Nanobody mutations against a flavobacterial TonB C-terminal domain protein

The target was a TonB C-terminal domain-containing protein from unclassified Flavobacteriales.

Target sequence: METRIGKYTGRLFAISLLLFLGFSQAHAQKNLISDQEEVIQAAAKVMETAMKEGSLLELKNEHKLTGSYILDVTIRNKGEVVSIFVVERDGGSIEFQNLLKDHIKSMKMGFRMPKNKNYKFRYKFNFDE

Starting nanobody, numbered sequentially along the chain: EVQLVESGGGLVQTGDSLRLSCAASGSTGFPYFTAWFRQAPGKQRELVARVNVNTSPYYADFAKVRFTISRDTAKQTVYLQMSSLRPEDTAVYYCAVWTIRGPYWGQGTQVTVSS

Backbone model:
Amino acid sequence: METRIGKYTGRLFAISLLLFLGFSQAHAQKNLISDQEEVIQAAAKVMETAMKEGSLLELKNEHKLTGSYILDVTIRNKGEVVSIFVVERDGGSIEFQNLLKDHIKSMKMGFRMPKNKNYKFRYKFNFDE
Amino acid sequence: EVQLVESGGGLVQTGDSLRLSCAASGSTGFPYFTAWFRQAPGKQRELVARVNVNTSPYYADFAKVRFTISRDTAKQTVYLQMSSLRPEDTAVYYCAVWTIRGPYWGQGTQVTVSS
């Protein structure tokens, strides 16, 4: 009884500590994306979600946005948007384009990237559905 | 340290409008002057517009009808609203600020106006 209890108690403690450390490392790694293609896909997913059910859909409904806008968006290590370049506007207005640019500039990607790198992705924001 | 980033440049057609923005970071004070400059290929950099504290903006002759400089001090952002764009407006546009420590320049944003 004594030997069996002592062994299990020590082993259970060690196993629990290792599992806890593993969780901490896995969680930290989920927040960093360094591969360029993975960054582009993750950023595109952020915009898709915002357009479909998030803050860009709310912006559309609040202002009744129209038009189609192809933008290059530059993002940096903390998920911040640092610059936007207008590739094309079809329909809509300059006022709607400015509302869109202001909103995108305030967004965060929700993941981190390596320091001293900028990542650029192109996305088509279509409000004419 | 003040760091400037321009945004909002693009590829546009003659007659289009475009608003540029310039965000400053790391500054705790307001600059004495904030300005937009542009540089077309093979040409010298030229003033487009400037604004200082509590005065009306100044515009170059080519800009004073079609362009508007403005500030949002809460966001530490300066804008250049450009209307009725022409091919000769094609250039890299730079923002600049003058502080007590001297001038700071952004890296520039491209504006390309096609026929």

Nothing was tested at the bench, so the structures and all changes in binding are computed predictions.

Step 1. V53Y and N54F put adjacent aromatic side chains into the nanobody's CDR2, where neither V53 nor N54 had held a steady contact with the target. The variant scored far below the starting design, which remained the reference. It could no longer be placed on the target with confidence. The added bulk may have disturbed the loop, but no direct contact of either residue explained the drop.

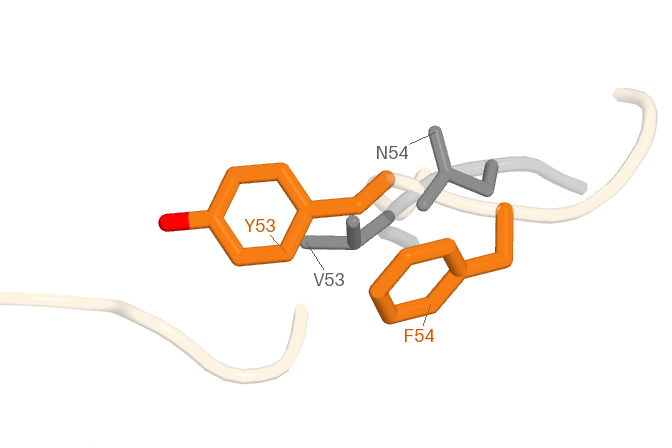
V53Y and N54F laid onto the earlier pose, with old side chains in gray and new ones in orange; target residues would be blue, but none is near enough to draw. Each close-up shows one of several predicted models, with close polar atoms joined by dashes; the text counts only contacts that most of the models share.

Step 2. Y32F removed a hydroxyl from CDR1, and T55G removed a side chain from CDR2. Both original residues lacked stable target contacts. The result was expected to be a stronger binder and became the reference, carrying both mutations forward. F32 and G55 did not engage the target either, so any benefit was presumably indirect. Glycine permits turn geometries that threonine resists, though the gain could not be assigned to either mutation alone.

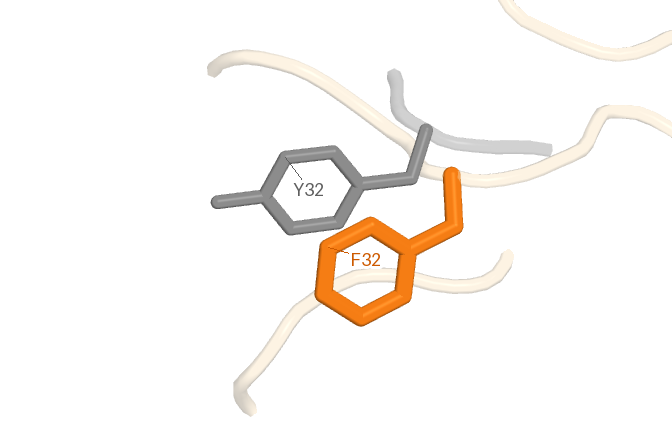
The Y32F site, with no target residue close enough to show.

Step 3. V53A trimmed a CDR2 side chain, while S56R added a long, positively charged one nearby. Neither V53 nor S56 had been a consistent part of the interface. This pair scored about level with the reference and was not kept. A53 made no lasting contact and R56 found no acidic partner on the target, which probably explained why the extra charge brought nothing.

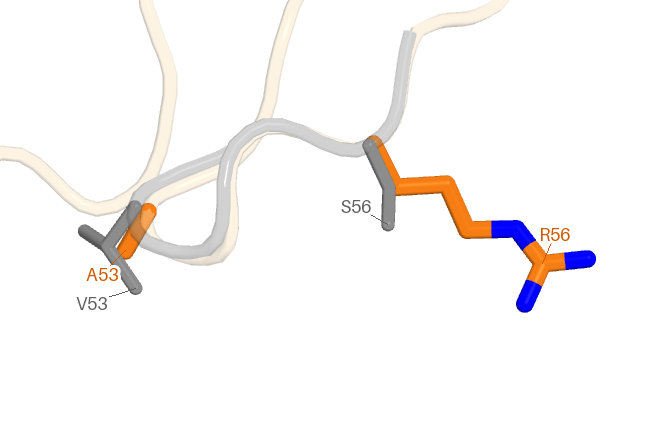
V53A and S56R, with no target residues within drawing range.

Step 4. G29L and P31V replaced a flexible glycine and a rigid proline in CDR1, neither in steady touch with the target. Predicted binding was essentially unchanged, and the reference stood. L29 and V31 stayed out of the interface, although the nanobody's framework residue V5 now packed against target V82. That small hydrophobic contact came without a clear overall gain.

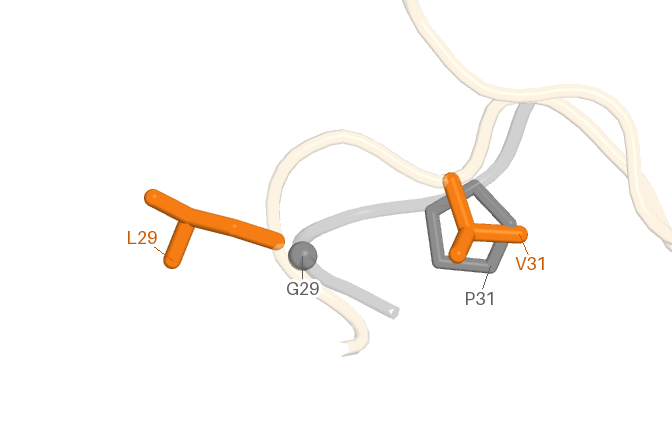
G29L and P31V in close-up, with no target residue nearby.

Step 5. In CDR3, T99S removed a methyl group and R101S removed a positive charge. Neither T99 nor the nanobody's R101 had a regular partner on the target. The variant scored much the same as the reference and was set aside. The serines also made no steady contacts, suggesting that the modelled binding did not depend on either original side chain.

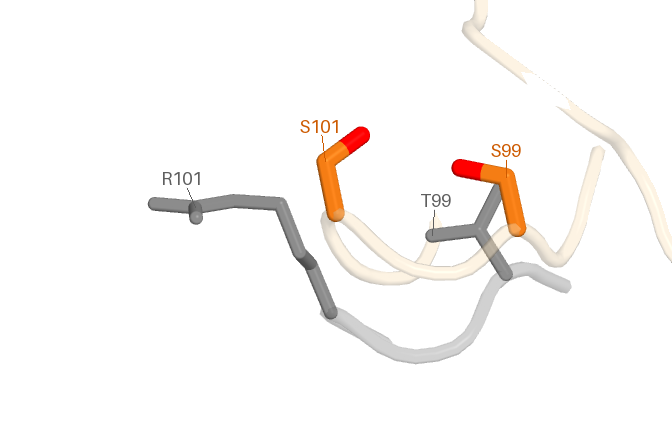
T99S and R101S, too far from the target for any of its residues to appear.

Step 6. P57T and P103T exchanged prolines in CDR2 and CDR3 for threonines. Neither proline had maintained contact with the target. The outcome was a far weaker predicted binder, so both prolines stayed. T57 and T103 were likewise outside the interface, and the contacts offered no explanation. Proline restricts the backbone, and releasing two loops at once may have left the nanobody less well ordered.

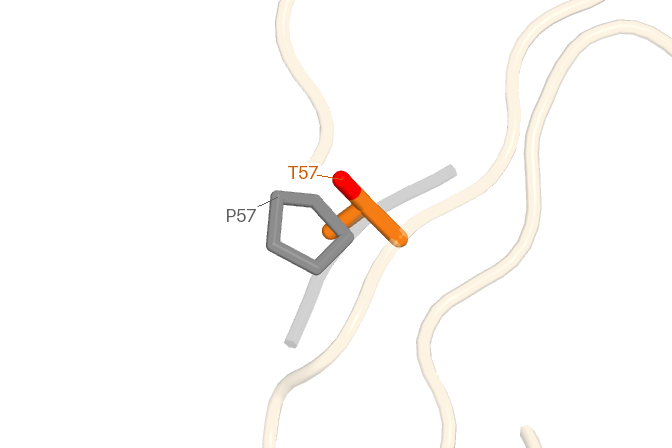
The P57T site, with no target residue in range.

Step 7. P31V returned, this time with F33M, which swapped an aromatic ring in CDR1 for a flexible chain. P31 and F33 had no persistent target contacts. The variant fell far below the reference and was dropped. No reliable binding pose emerged. Since P31V had been tolerated in step 4, suspicion fell on methionine at 33 or on the combination, perhaps through a change in loop shape.

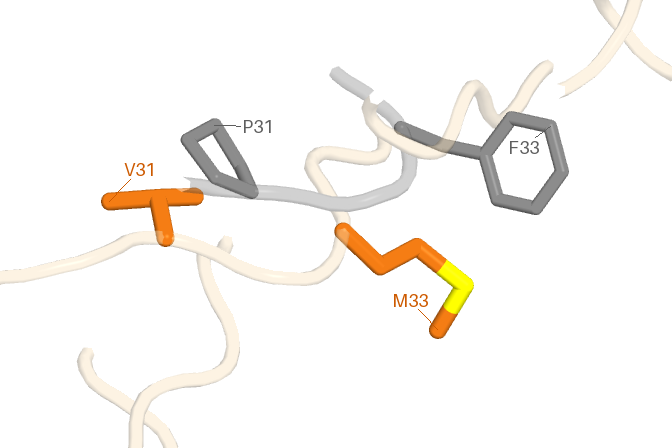
P31V and F33M, shown without any neighboring target residue.

Step 8. N54F was combined with S56R, placing two large side chains at CDR2 positions that had not steadily touched the target. This design was expected to be a much weaker binder, and the reference was retained. Its position on the target was uncertain. N54F had also featured in the loss at step 1, but both times it came with another bulky CDR2 residue, so local crowding was one possible cause.

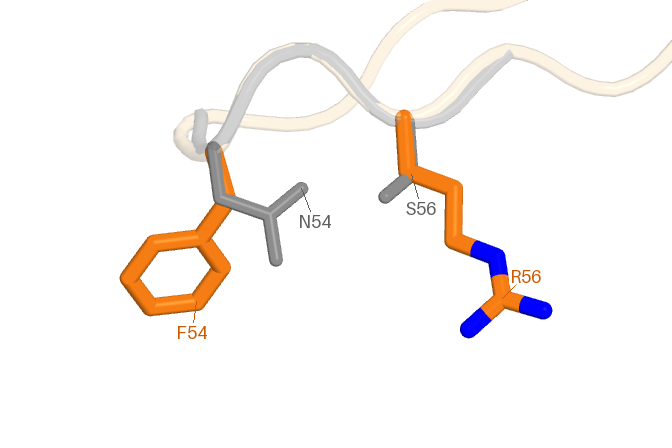
N54F and S56R laid onto the earlier design's pose, with no target residue near enough to draw.

Step 9. F30I in CDR1 was paired with N54F in CDR2. Neither F30 nor N54 had a stable hold on the target. The score was comparable to the reference, and neither mutation was adopted. I30 and F54 formed no steady contacts. Phenylalanine at 54 could therefore be accommodated, and the losses in steps 1 and 8 seemed to depend on the mutations that accompanied it.

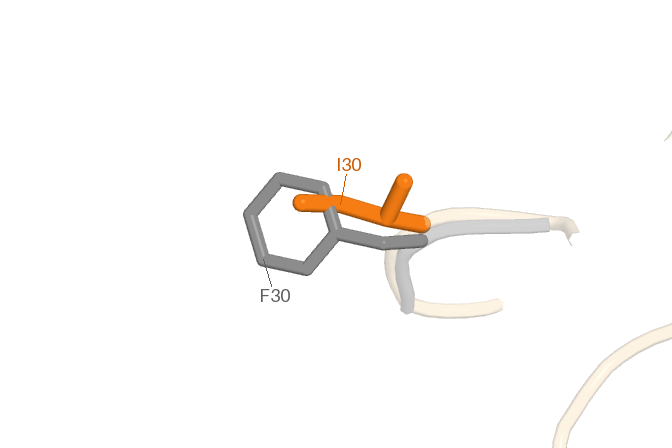
The F30I site, with no target residue close by.

Step 10. P31I altered CDR1, and W98D replaced a large aromatic at the start of CDR3 with a small acid. Neither P31 nor W98 had made sustained contact with the target. The variant scored far below the reference and was discarded. The prediction gave no trustworthy pose. Tryptophan often supports a nanobody's own loop packing, which aspartate would do poorly, but that was only an inference because W98D was never tested alone.

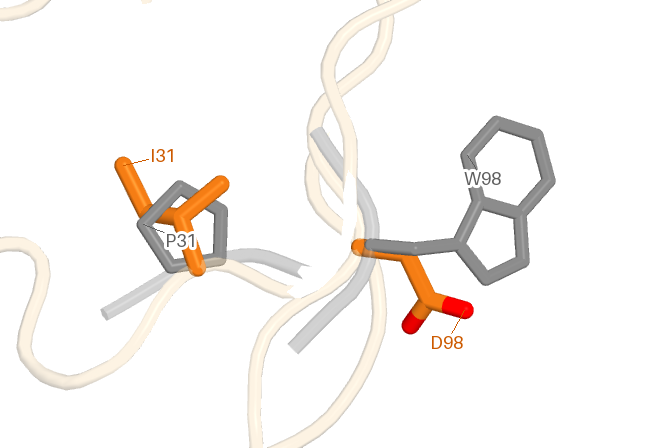
W98D and P31I laid onto the earlier design's pose, with no target residue in drawing range.

Step 11. F30V shrank a CDR1 side chain, and P57T again removed the CDR2 proline. F30 and P57 both lacked steady target partners. No appreciable change in binding was predicted, leaving the reference in place. V30 and T57 added no lasting contacts. With P57T tolerated here, the loss in step 6 more likely came from P103T or from removing both prolines together.

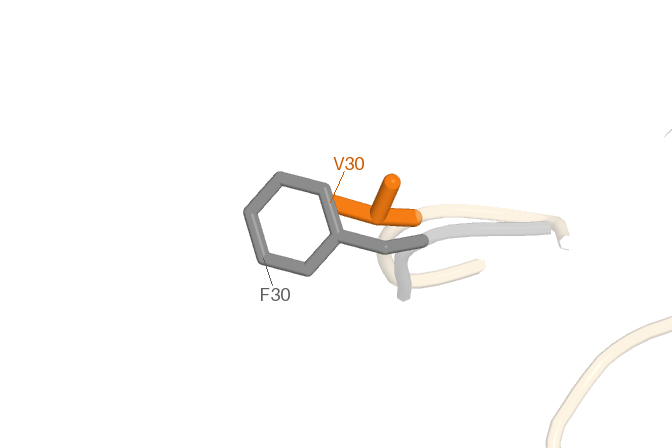
F30V in close-up, without any target residue near enough to include.

Step 12. F33P introduced a proline into CDR1, while I100N made a hydrophobic CDR3 position polar. Neither F33 nor I100 had engaged the target consistently. The variant scored above the reference and replaced it, adding both mutations to Y32F and T55G. P33 and N100 had no steady target contacts to account for the gain. Proline may have settled CDR1, or asparagine may have suited an exposed position better, but their effects were not separated.

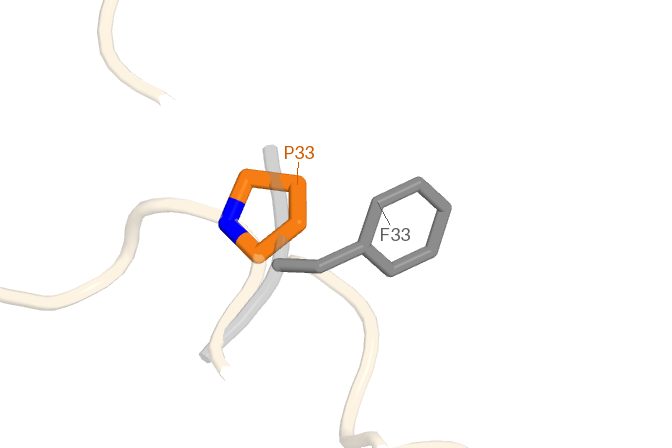
The F33P site, with no target residue within range.

Step 13. P33A replaced the new proline with alanine, and T99I made CDR3 more hydrophobic. Neither outgoing residue had been in regular contact with the target. The design was expected to bind about as well as the reference and was not carried forward. A33 and I99 also stayed clear of steady contact. Alanine's apparent adequacy argued against proline's rigidity being essential to the previous gain.

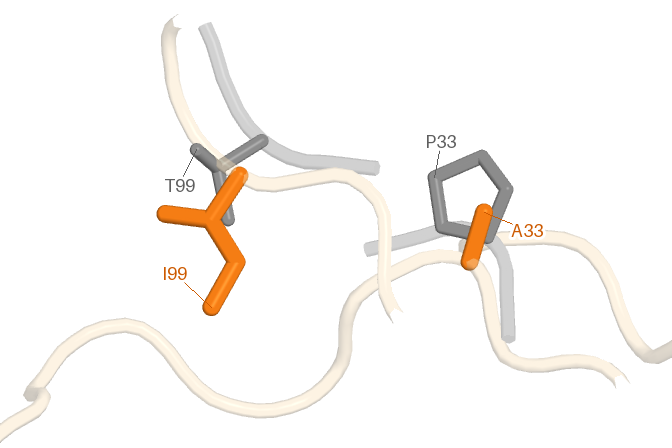
P33A and T99I, with no target residues near enough to show.

Step 14. T34A and T99A removed hydroxyl-bearing, branched side chains from CDR1 and CDR3, where neither threonine had a lasting target contact. The score hardly moved, so the reference held. Neither alanine joined the interface. Position 99 had now accepted serine, isoleucine and alanine in different pairings, suggesting that little was asked of its side chain.

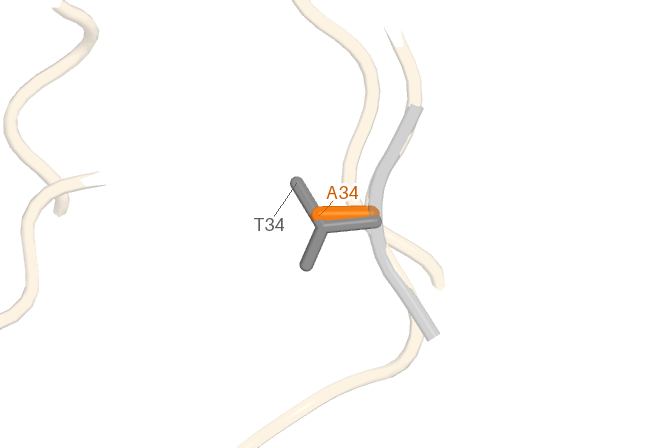
The T34A site, with no nearby target residue to draw.

Step 15. P31I was tried with G102T, which gave a CDR3 glycine a branched side chain. P31 and G102 had no dependable contact with the target. This variant scored on a par with the reference and was not kept. I31 and T102 gained no steady contacts. The tolerance of P31I pointed toward W98D as the problem in step 10, although the reference had changed in between.

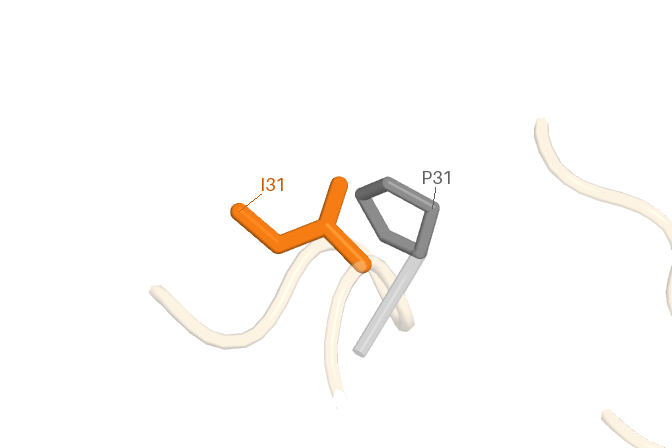
P31I in close-up, with no target residue in range.

The best design overall came from step 12 and carried Y32F, F33P, T55G and I100N. It scored far above the starting nanobody, and its interface was predicted with confidence.

Final sequence: EVQLVESGGGLVQTGDSLRLSCAASGSTGFPFPTAWFRQAPGKQRELVARVNVNGSPYYADFAKVRFTISRDTAKQTVYLQMSSLRPEDTAVYYCAVWTNRGPYWGQGTQVTVSS

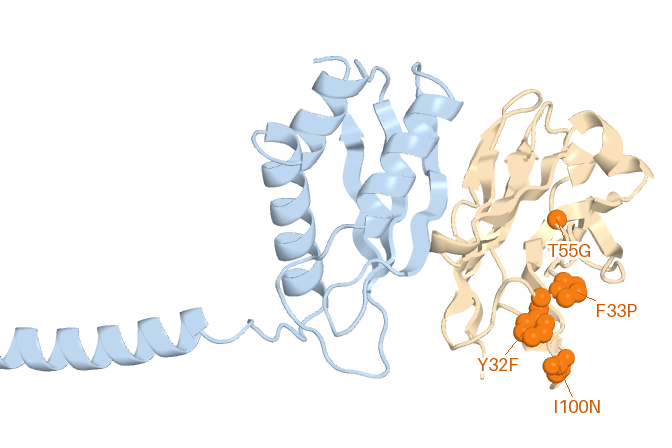
The final complex, with the target in pale blue, the nanobody in pale orange and the side chains that differ from the start as orange spheres.

The predictions favored binding through the nanobody's N-terminal framework, laid along a target strand. Nanobody G8 formed a backbone-to-backbone hydrogen bond with target I84, and G9 and L11 did so with target V86. Nanobody S7 packed against target S83 and hydrogen-bonded to the backbone of target I84. This stretch appeared to need an accessible backbone, with small residues at 7 to 9. Hydrophobic side chains flanked it, with nanobody V5 on target V82, L11 on target F85 and L18 on target V86.

On the target's helical surface, nanobody S17 rested against I94. Nanobody R19 packed on target N98, hydrogen-bonded through its backbone to target K101 and formed a salt bridge with target D102. Nanobody D16 made a salt bridge with the target's strand residue R89. The modelled site thus suited a long basic side chain at 19 and an acidic one at 16, although no framework position was mutated to test these preferences.

In the loops, the predictions favored F32 with G55 and P33 with N100, apparently for indirect reasons. They argued against pairing F54 with Y53 or R56, and against the combinations P31V with F33M, P57T with P103T, and P31I with W98D. Keeping W98 and P103 was the cautious choice, since loop changes could sharply weaken predicted binding even at positions with no steady target contact.